# Single mutations in a minibinder against a Paracoccus GCN5-related N-acetyltransferase

The binder covers a patch of the Paracoccus GCN5-related N-acetyltransferase where helix ends, strands and loops meet. Much of this surface is nonpolar, made of alanines, prolines, leucines and a tryptophan, with a few polar and charged side chains among them. The binder is a helical protein of 86 residues. All structures and outcomes described here are computed predictions, and none comes from an experiment.

Target sequence: MDSDDMRLATAGDLAVVGDLVNSAYGHYVARIGRKPGPMLDDHAARIAAGWTHLLERGGAVLGLVVLIPQPDALLVENVAVSPRAQGLGLGRRLMEFAEKRARAAGLTRLRLYTHVAMVENQAIYARLGYAETRRVHEAGLHRIYMEKPLA

Starting binder sequence: MKKAERLARKLVKAIREKSEKYRKYRAKLAAYLLKNVIKDGQDAADLLTAILFAVGGNKKLKKRGKKEAKELMKKYGLEFLEKFLD

The two are predicted to dock like this:
Amino acid sequence: MDSDDMRLATAGDLAVVGDLVNSAYGHYVARIGRKPGPMLDDHAARIAAGWTHLLERGGAVLGLVVLIPQPDALLVENVAVSPRAQGLGLGRRLMEFAEKRARAAGLTRLRLYTHVAMVENQAIYARLGYAETRRVHEAGLHRIYMEKPLA
Amino acid sequence: MKKAERLARKLVKAIREKSEKYRKYRAKLAAYLLKNVIKDGQDAADLLTAILFAVGGNKKLKKRGKKEAKELMKKYGLEFLEKFLD
Repeated sequence: MDSDDMRLATAGDLAVVGDLVNSAYGHYVARIGRKPGPMLDDHAARIAAGWTHLLERGGAVLGLVVLIPQPDALLVENVAVSPRAQGLGLGRRLMEFAEKRARAAGLTRLRLYTHVAMVENQAIYARLGYAETRRVHEAGLHRIYMEKPLA
Repeated sequence: MKKAERLARKLVKAIREKSEKYRKYRAKLAAYLLKNVIKDGQDAADLLTAILFAVGGNKKLKKRGKKEAKELMKKYGLEFLEKFLD
């Protein structure tokens, strides 16, 4: 049940993935003075790698999560929810999916990063049990890395 | 399948060296396999994750990853890649 509305993205989804990311992240451009990392990502490469998962309801793609396995953690690289679907708990649904995928893979932690200017995200992740592990400048962005142990 | 072998070699090297190029070579190998060998996107992704664990994981993940990678390689006629799991 928890995965009924989730599916792996395919090459045919490239346009909808790009549109979703642009719509979900576009408002940050003014705040940080440049496009945030997800808007610059090679979506086709992530789809080909099998990392992009789509949340669909009623035939519409309403969200996505990009999950990259690492030797010690599952990296939640991108979580995007359509602005049209805000307030429906879909962000929480996507993060729950990420946790289930990590457990199924036998990994003992989740990892993510967010830009320091995206302060509302830091609070959301803290409520979900993520704790800051480091801050870095990389790829021209000031990022905060956070991790959640899965016991 | 000389290209699959070349990409797998580069992928495994990147995993062992903890190089960020692992993302690039995983994507390239996945695209090649999906186009030419493995028509199931989940199976292709599972194989590449299994290789990551077999090569770069801890002791438990290495054992699991080798088993899962060999099973998927056998399913798709990719046993010639098993040499990279050691």

Each candidate carries one mutation and is compared with the template, the best design up to that point. The starting binder is the first template.

1. L52Y puts tyrosine in place of a helix 3 leucine that rests against target Pro69, Gln70 and Pro71. The predicted change in binding is a decrease. The candidate cannot be placed reliably on the target, so its new contacts are unknown. One possibility is that the tyrosine hydroxyl is poorly accommodated beside the nonpolar proline rings. The template keeps Leu52.

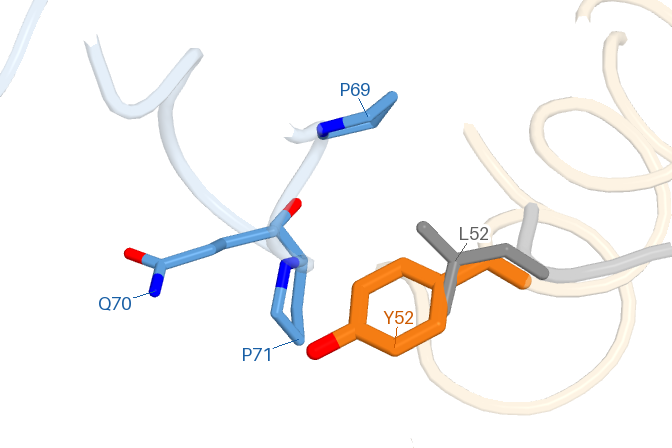
L52Y beside target Pro69, Gln70 and Pro71, with the old side chain in gray, the new one in orange and target residues in blue. In every panel, a dashed line is a polar contact in that particular model; some don't hold up in repeat predictions, and the text doesn't count them.

2. L61Y changes a helix 4 leucine that only grazes target Pro71, Ala105, Gly106 and Leu107. The mutation is expected to weaken binding. No dependable bound structure emerges to explain this, although the larger ring may fit badly at the edge of the interface. Leu61 stays.

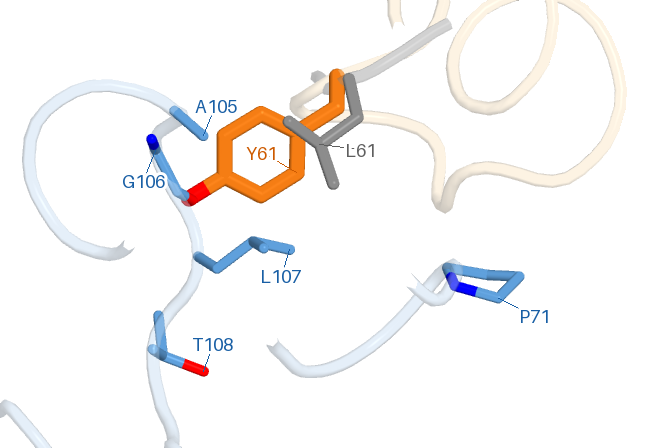
L61Y laid onto the template's pose, with target Pro71, Ala105, Gly106 and Leu107.

3. G41N adds a side chain in helix 3, where the glycine makes marginal contact with target Leu8. The predicted result is greatly improved binding. Asn41 lies against Thr10 in a target loop, which suggests that a small polar side chain extends the interface to a surface that glycine cannot reach. This candidate becomes the template.

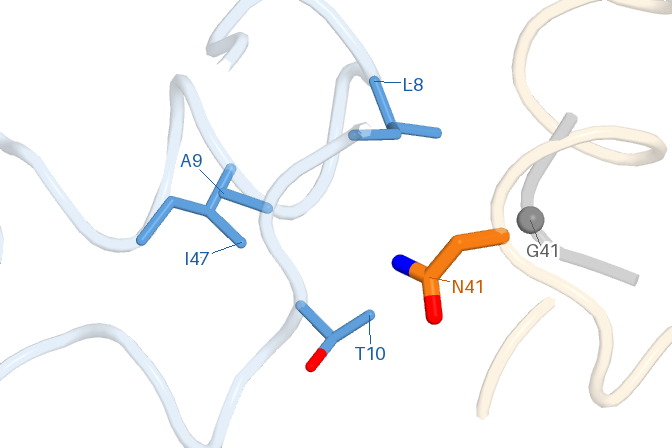
G41N with target Leu8, Ala9, Thr10 and Ile47.

4. G56M replaces another helix 3 glycine, this one just within reach of target Pro71. The variant is predicted to lose much of its affinity. Met56 settles against Pro71, and binder Arg64 gains a hydrogen bond to the backbone of target Ala104. These added contacts do not explain the loss, and they show that more contact need not mean a better design. Gly56 is retained.

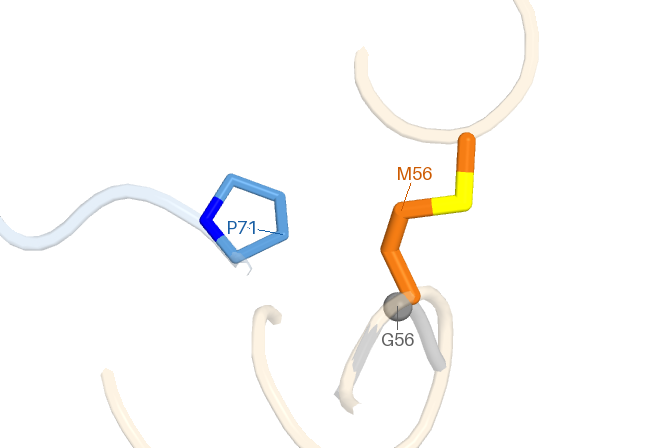
G56M with target Pro71.

5. A45Q lengthens the binder's Ala45, a helix 3 residue that brushes target Ala49 and Gly50. With glutamine installed, the design is modelled as a far inferior binder. Its position on the target is uncertain. A plausible reading is that the helix passes too close to the target here to admit a long polar side chain. The alanine stays.

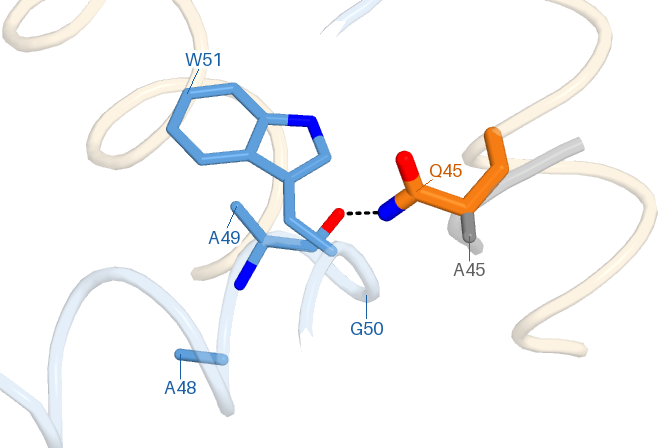
A45Q with target Ala48, Ala49, Gly50 and Trp51.

6. Q42R exchanges a helix 3 glutamine that lightly touches target Leu8 and Arg101. The computed change in binding is a large decrease. Arg42 brings a positive charge close to target Arg101, while binder Arg64 gains a hydrogen bond to the backbone of target Ala104. Repulsion between Arg42 and Arg101 is the likely cause of the loss, and the template keeps the neutral Gln42.

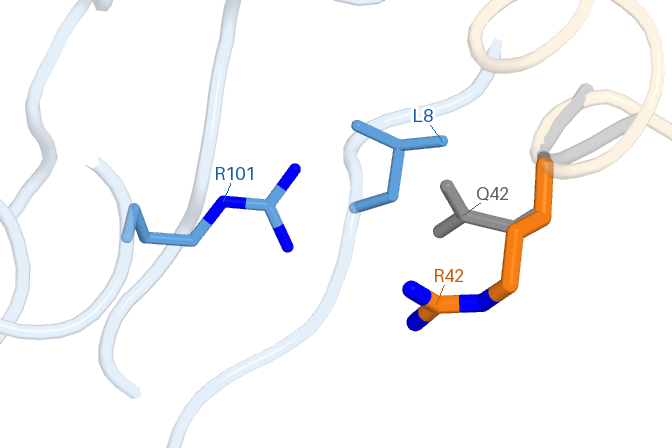
Q42R with target Leu8 and Arg101.

7. F53S puts serine in place of a helix 3 phenylalanine that sits against target Ala105 and Leu107. The mutation is expected to weaken binding severely. The candidate has no trustworthy bound arrangement. Serine is small and polar, and probably cannot cover the hydrophobic patch that the phenyl ring shields from water. Phe53 remains.

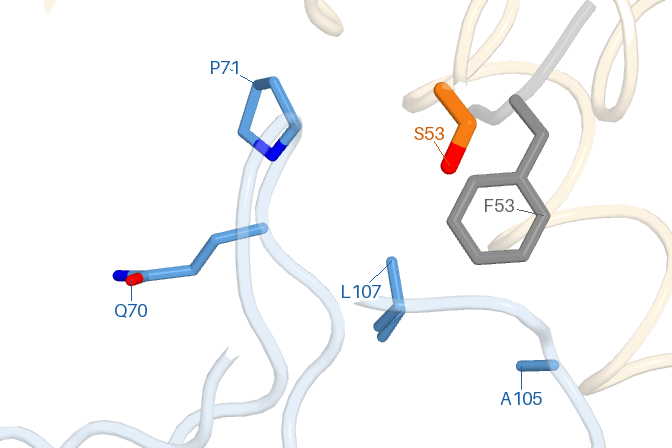
F53S with target Gln70, Pro71, Ala105 and Leu107.

8. L52M substitutes methionine for the leucine lying along target Pro69, Gln70 and Pro71. The prediction comes down to much poorer binding, and new contacts cannot be assigned with confidence. Methionine is also nonpolar, so hydrophobicity alone appears insufficient. Its flexible, unbranched chain may match the rigid prolines less well than leucine does. The mutation is dropped.

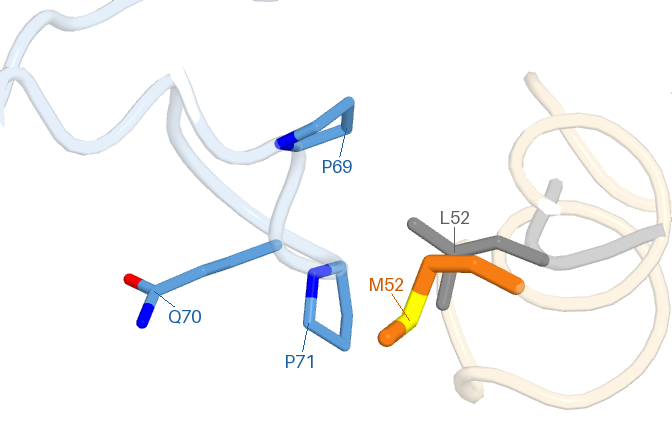
L52M with target Pro69, Gln70 and Pro71.

9. A27E introduces glutamate in helix 2, where the binder's alanine meets Ala45 of a target helix. The variant is predicted to suffer a large loss of affinity, and its docking is unresolved. Two alanines in contact leave little room, so a longer, charged side chain would probably clash or be partly buried without a partner. Ala27 is kept.

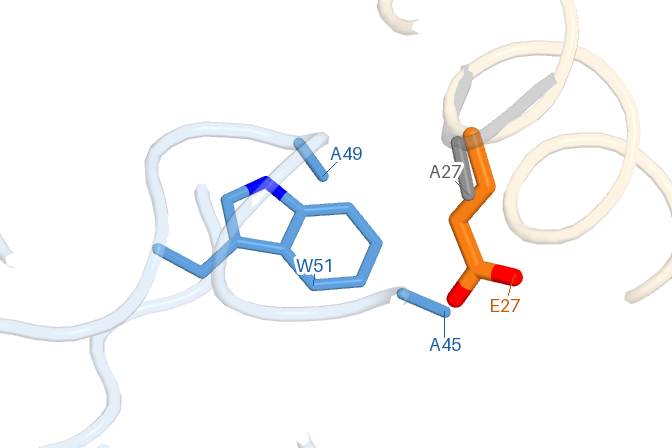
A27E with target Ala45, Ala49 and Trp51.

10. R23Y replaces a helix 2 arginine that leans on target Trp51, forms a salt bridge with target Glu77 and lies near the like charge of target Arg46. With tyrosine in place, the design is predicted to be a much weaker binder. Tyr23 contacts target Trp51 and Ile68, and binder Arg64 gains a hydrogen bond to the backbone of target Ala104. The salt bridge is gone, and in this template the tyrosine finds no polar partner in its place, which may account for the loss. Arg23 stays.

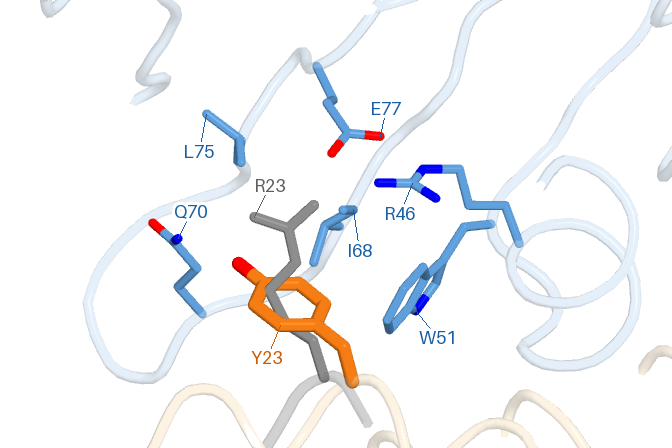
R23Y with target Arg46, Trp51, Ile68, Gln70 and Glu77.

11. R26K swaps one positive residue for another in helix 2. The arginine lies across target Ala49 and Trp51 and donates a hydrogen bond to the Ala49 backbone. The predicted effect on binding is a steep decrease, with no reliable structure for the complex. Charge alone is apparently not enough: lysine lacks the flat guanidinium group that can both cover a surface and donate a hydrogen bond. The template is unchanged.

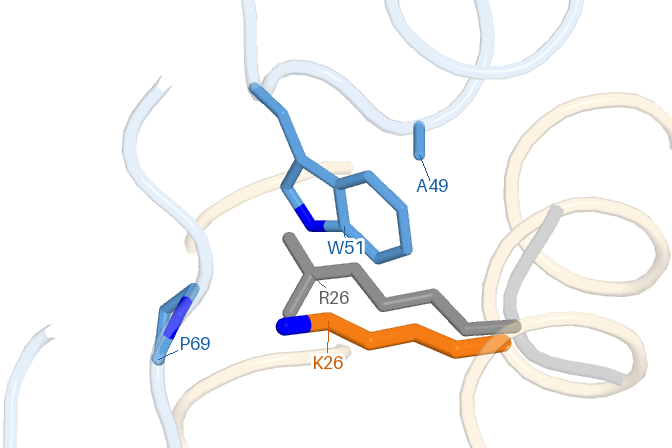
R26K with target Ala49, Trp51 and Pro69.

12. T49V turns a hydroxyl into a methyl group on the helix 3 threonine that abuts target Pro69. The mutation is expected to weaken binding greatly. The candidate finds no well-defined place on the target. The two side chains are similar in shape, which points to a role for the hydroxyl, but Thr49 shows no hydrogen bond to the target and the contacts leave the result unexplained. Thr49 is retained.

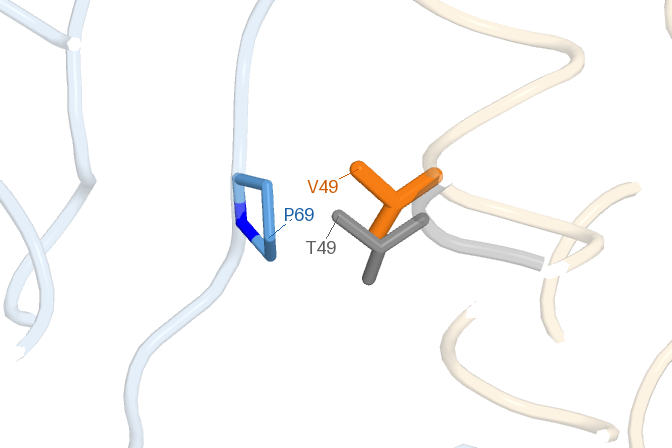
T49V with target Pro69.

13. R64W places tryptophan in helix 4, where the arginine hydrogen-bonds to the backbone of target Ala105. The computed outcome is far poorer binding. The bound geometry is too uncertain to give new contacts. The bulky, rigid indole may be hard to fit against the end of the target helix. Arg64 remains.

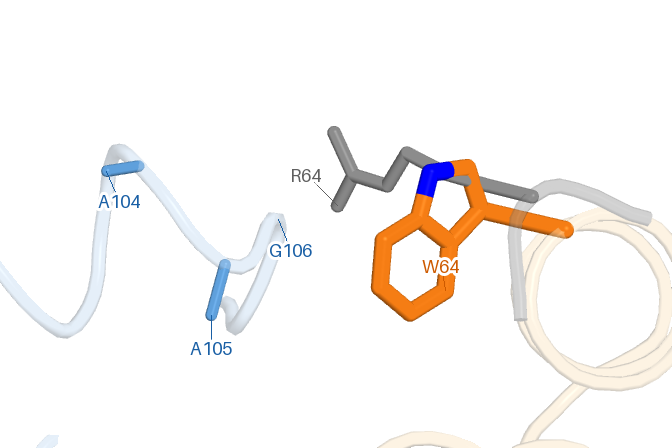
R64W with target Ala104, Ala105 and Gly106.

14. R26W places tryptophan in helix 2, replacing the arginine that covers target Ala49 and Trp51 and bonds to the Ala49 backbone. The variant is predicted to gain a great deal of affinity. Trp26 preserves those interactions and also reaches target Pro69, while binder Arg23 picks up contact with target Ile68. The indole is flat and donates a hydrogen bond, as guanidinium does, and its broader nonpolar face probably suits this patch better. This candidate, carrying G41N and R26W, becomes the template.

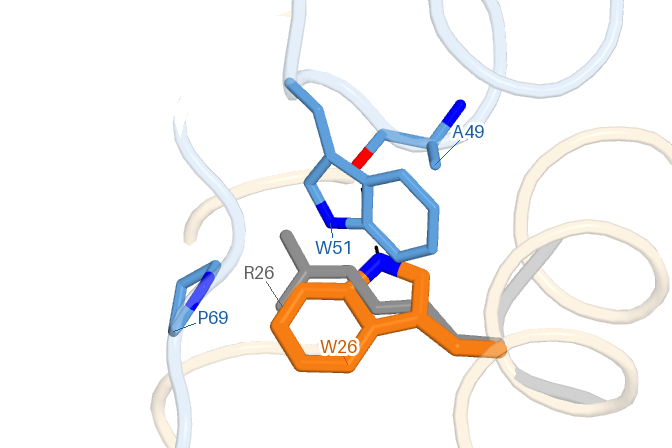
R26W with target Ala49, Trp51 and Pro69.

15. R23Y is now made in the template containing Trp26. Here Arg23 touches target Trp51 and Ile68, pairs with target Glu77 and remains near target Arg46. With the mutation installed, the design is modelled as a roughly equivalent binder. Tyr23 keeps the Trp51 and Ile68 contacts and forms a hydrogen bond to target Gln70. That bond, absent in candidate 10, may offset the lost salt bridge, so the cost of a mutation appears to depend on its neighbours. The template keeps Arg23.

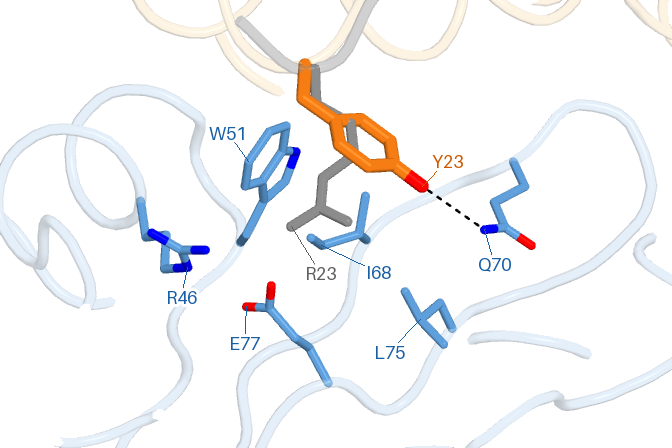
R23Y with target Arg46, Trp51, Ile68, Gln70, Leu75 and Glu77.

16. L52F substitutes phenylalanine for the helix 3 leucine on target Pro69, Gln70 and Pro71. The predicted change in binding is essentially none. Phe52 covers the same residues, but nearby contacts shift. Binder Phe53 trades target Ala105 for Pro69, which binder Thr49 no longer touches. Binder Leu61 meets target Gly106, and binder Arg64 gains a hydrogen bond to the backbone of target Ala104. These gains and losses may cancel. Tolerance of the ring is consistent with the hydroxyl being the difficulty in candidate 1, although the templates differ. Leu52 stays.

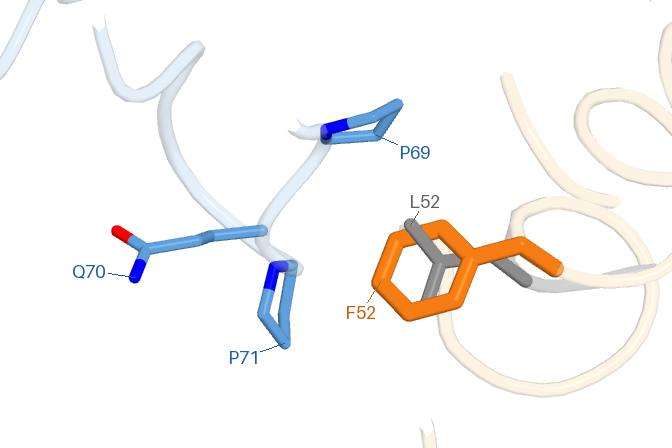
L52F with target Pro69, Gln70 and Pro71.

17. R64I puts isoleucine in place of the helix 4 arginine that bonds to the backbone of target Ala105. The mutation is expected to leave binding about as it is. Ile64 makes no persistent contact with the target, so the hydrogen bond seems dispensable in this template. The loss in candidate 13 may therefore reflect the bulk of tryptophan, or a less tolerant earlier template. Arg64 is kept.

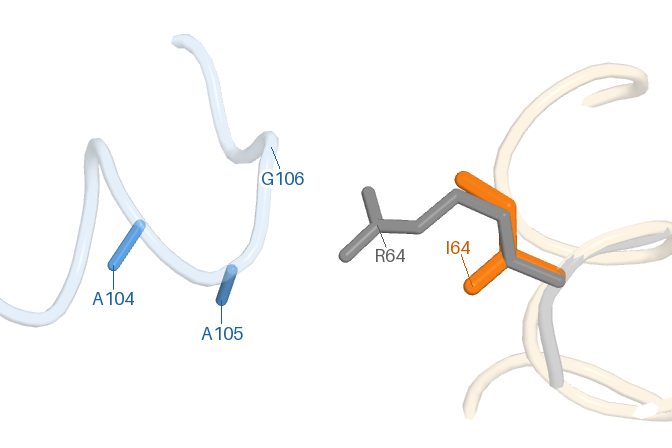
R64I with target Ala104, Ala105 and Gly106.

The best design overall is candidate 14, which carries G41N and R26W. It is predicted to bind far better than the starting design, and its interface is modelled with confidence.

Final binder sequence: MKKAERLARKLVKAIREKSEKYRKYWAKLAAYLLKNVIKDNQDAADLLTAILFAVGGNKKLKKRGKKEAKELMKKYGLEFLEKFLD

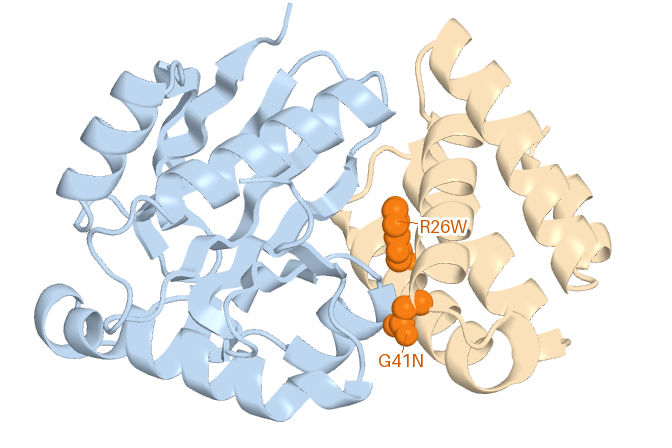
The whole final complex, with the target in pale blue, the binder in pale orange and the side chains introduced by G41N and R26W as orange spheres.

The predictions favor a binder that covers the target's nonpolar surface with helices 2 and 3. In helix 2, position 26 does best with a flat hydrogen-bond donor, preferably tryptophan, over target Ala49, Trp51 and Pro69. Position 23 appears to need both contact with target Trp51 and a polar partner, which arginine achieves and tyrosine matches only alongside Trp26. In helix 3, the predictions favor Asn41 against target Thr10, Thr49 against target Pro69, leucine or phenylalanine at position 52 along the target prolines, and Phe53 over target Ala105 and Leu107. Binder Tyr22 bonds to the backbone of target Pro69 and binder Leu34 rests on target Ala48, but neither is varied.

The predictions also favor keeping binder Ala27, Ala45 and Gly56 small, and position 42 free of positive charge near target Arg101. Position 64 accepts arginine or isoleucine in the final template. The other substitutions to avoid, each predicted to weaken binding where it is tried, are lysine at 26, valine at 49, tyrosine or methionine at 52, serine at 53, tyrosine at 61 and tryptophan at 64.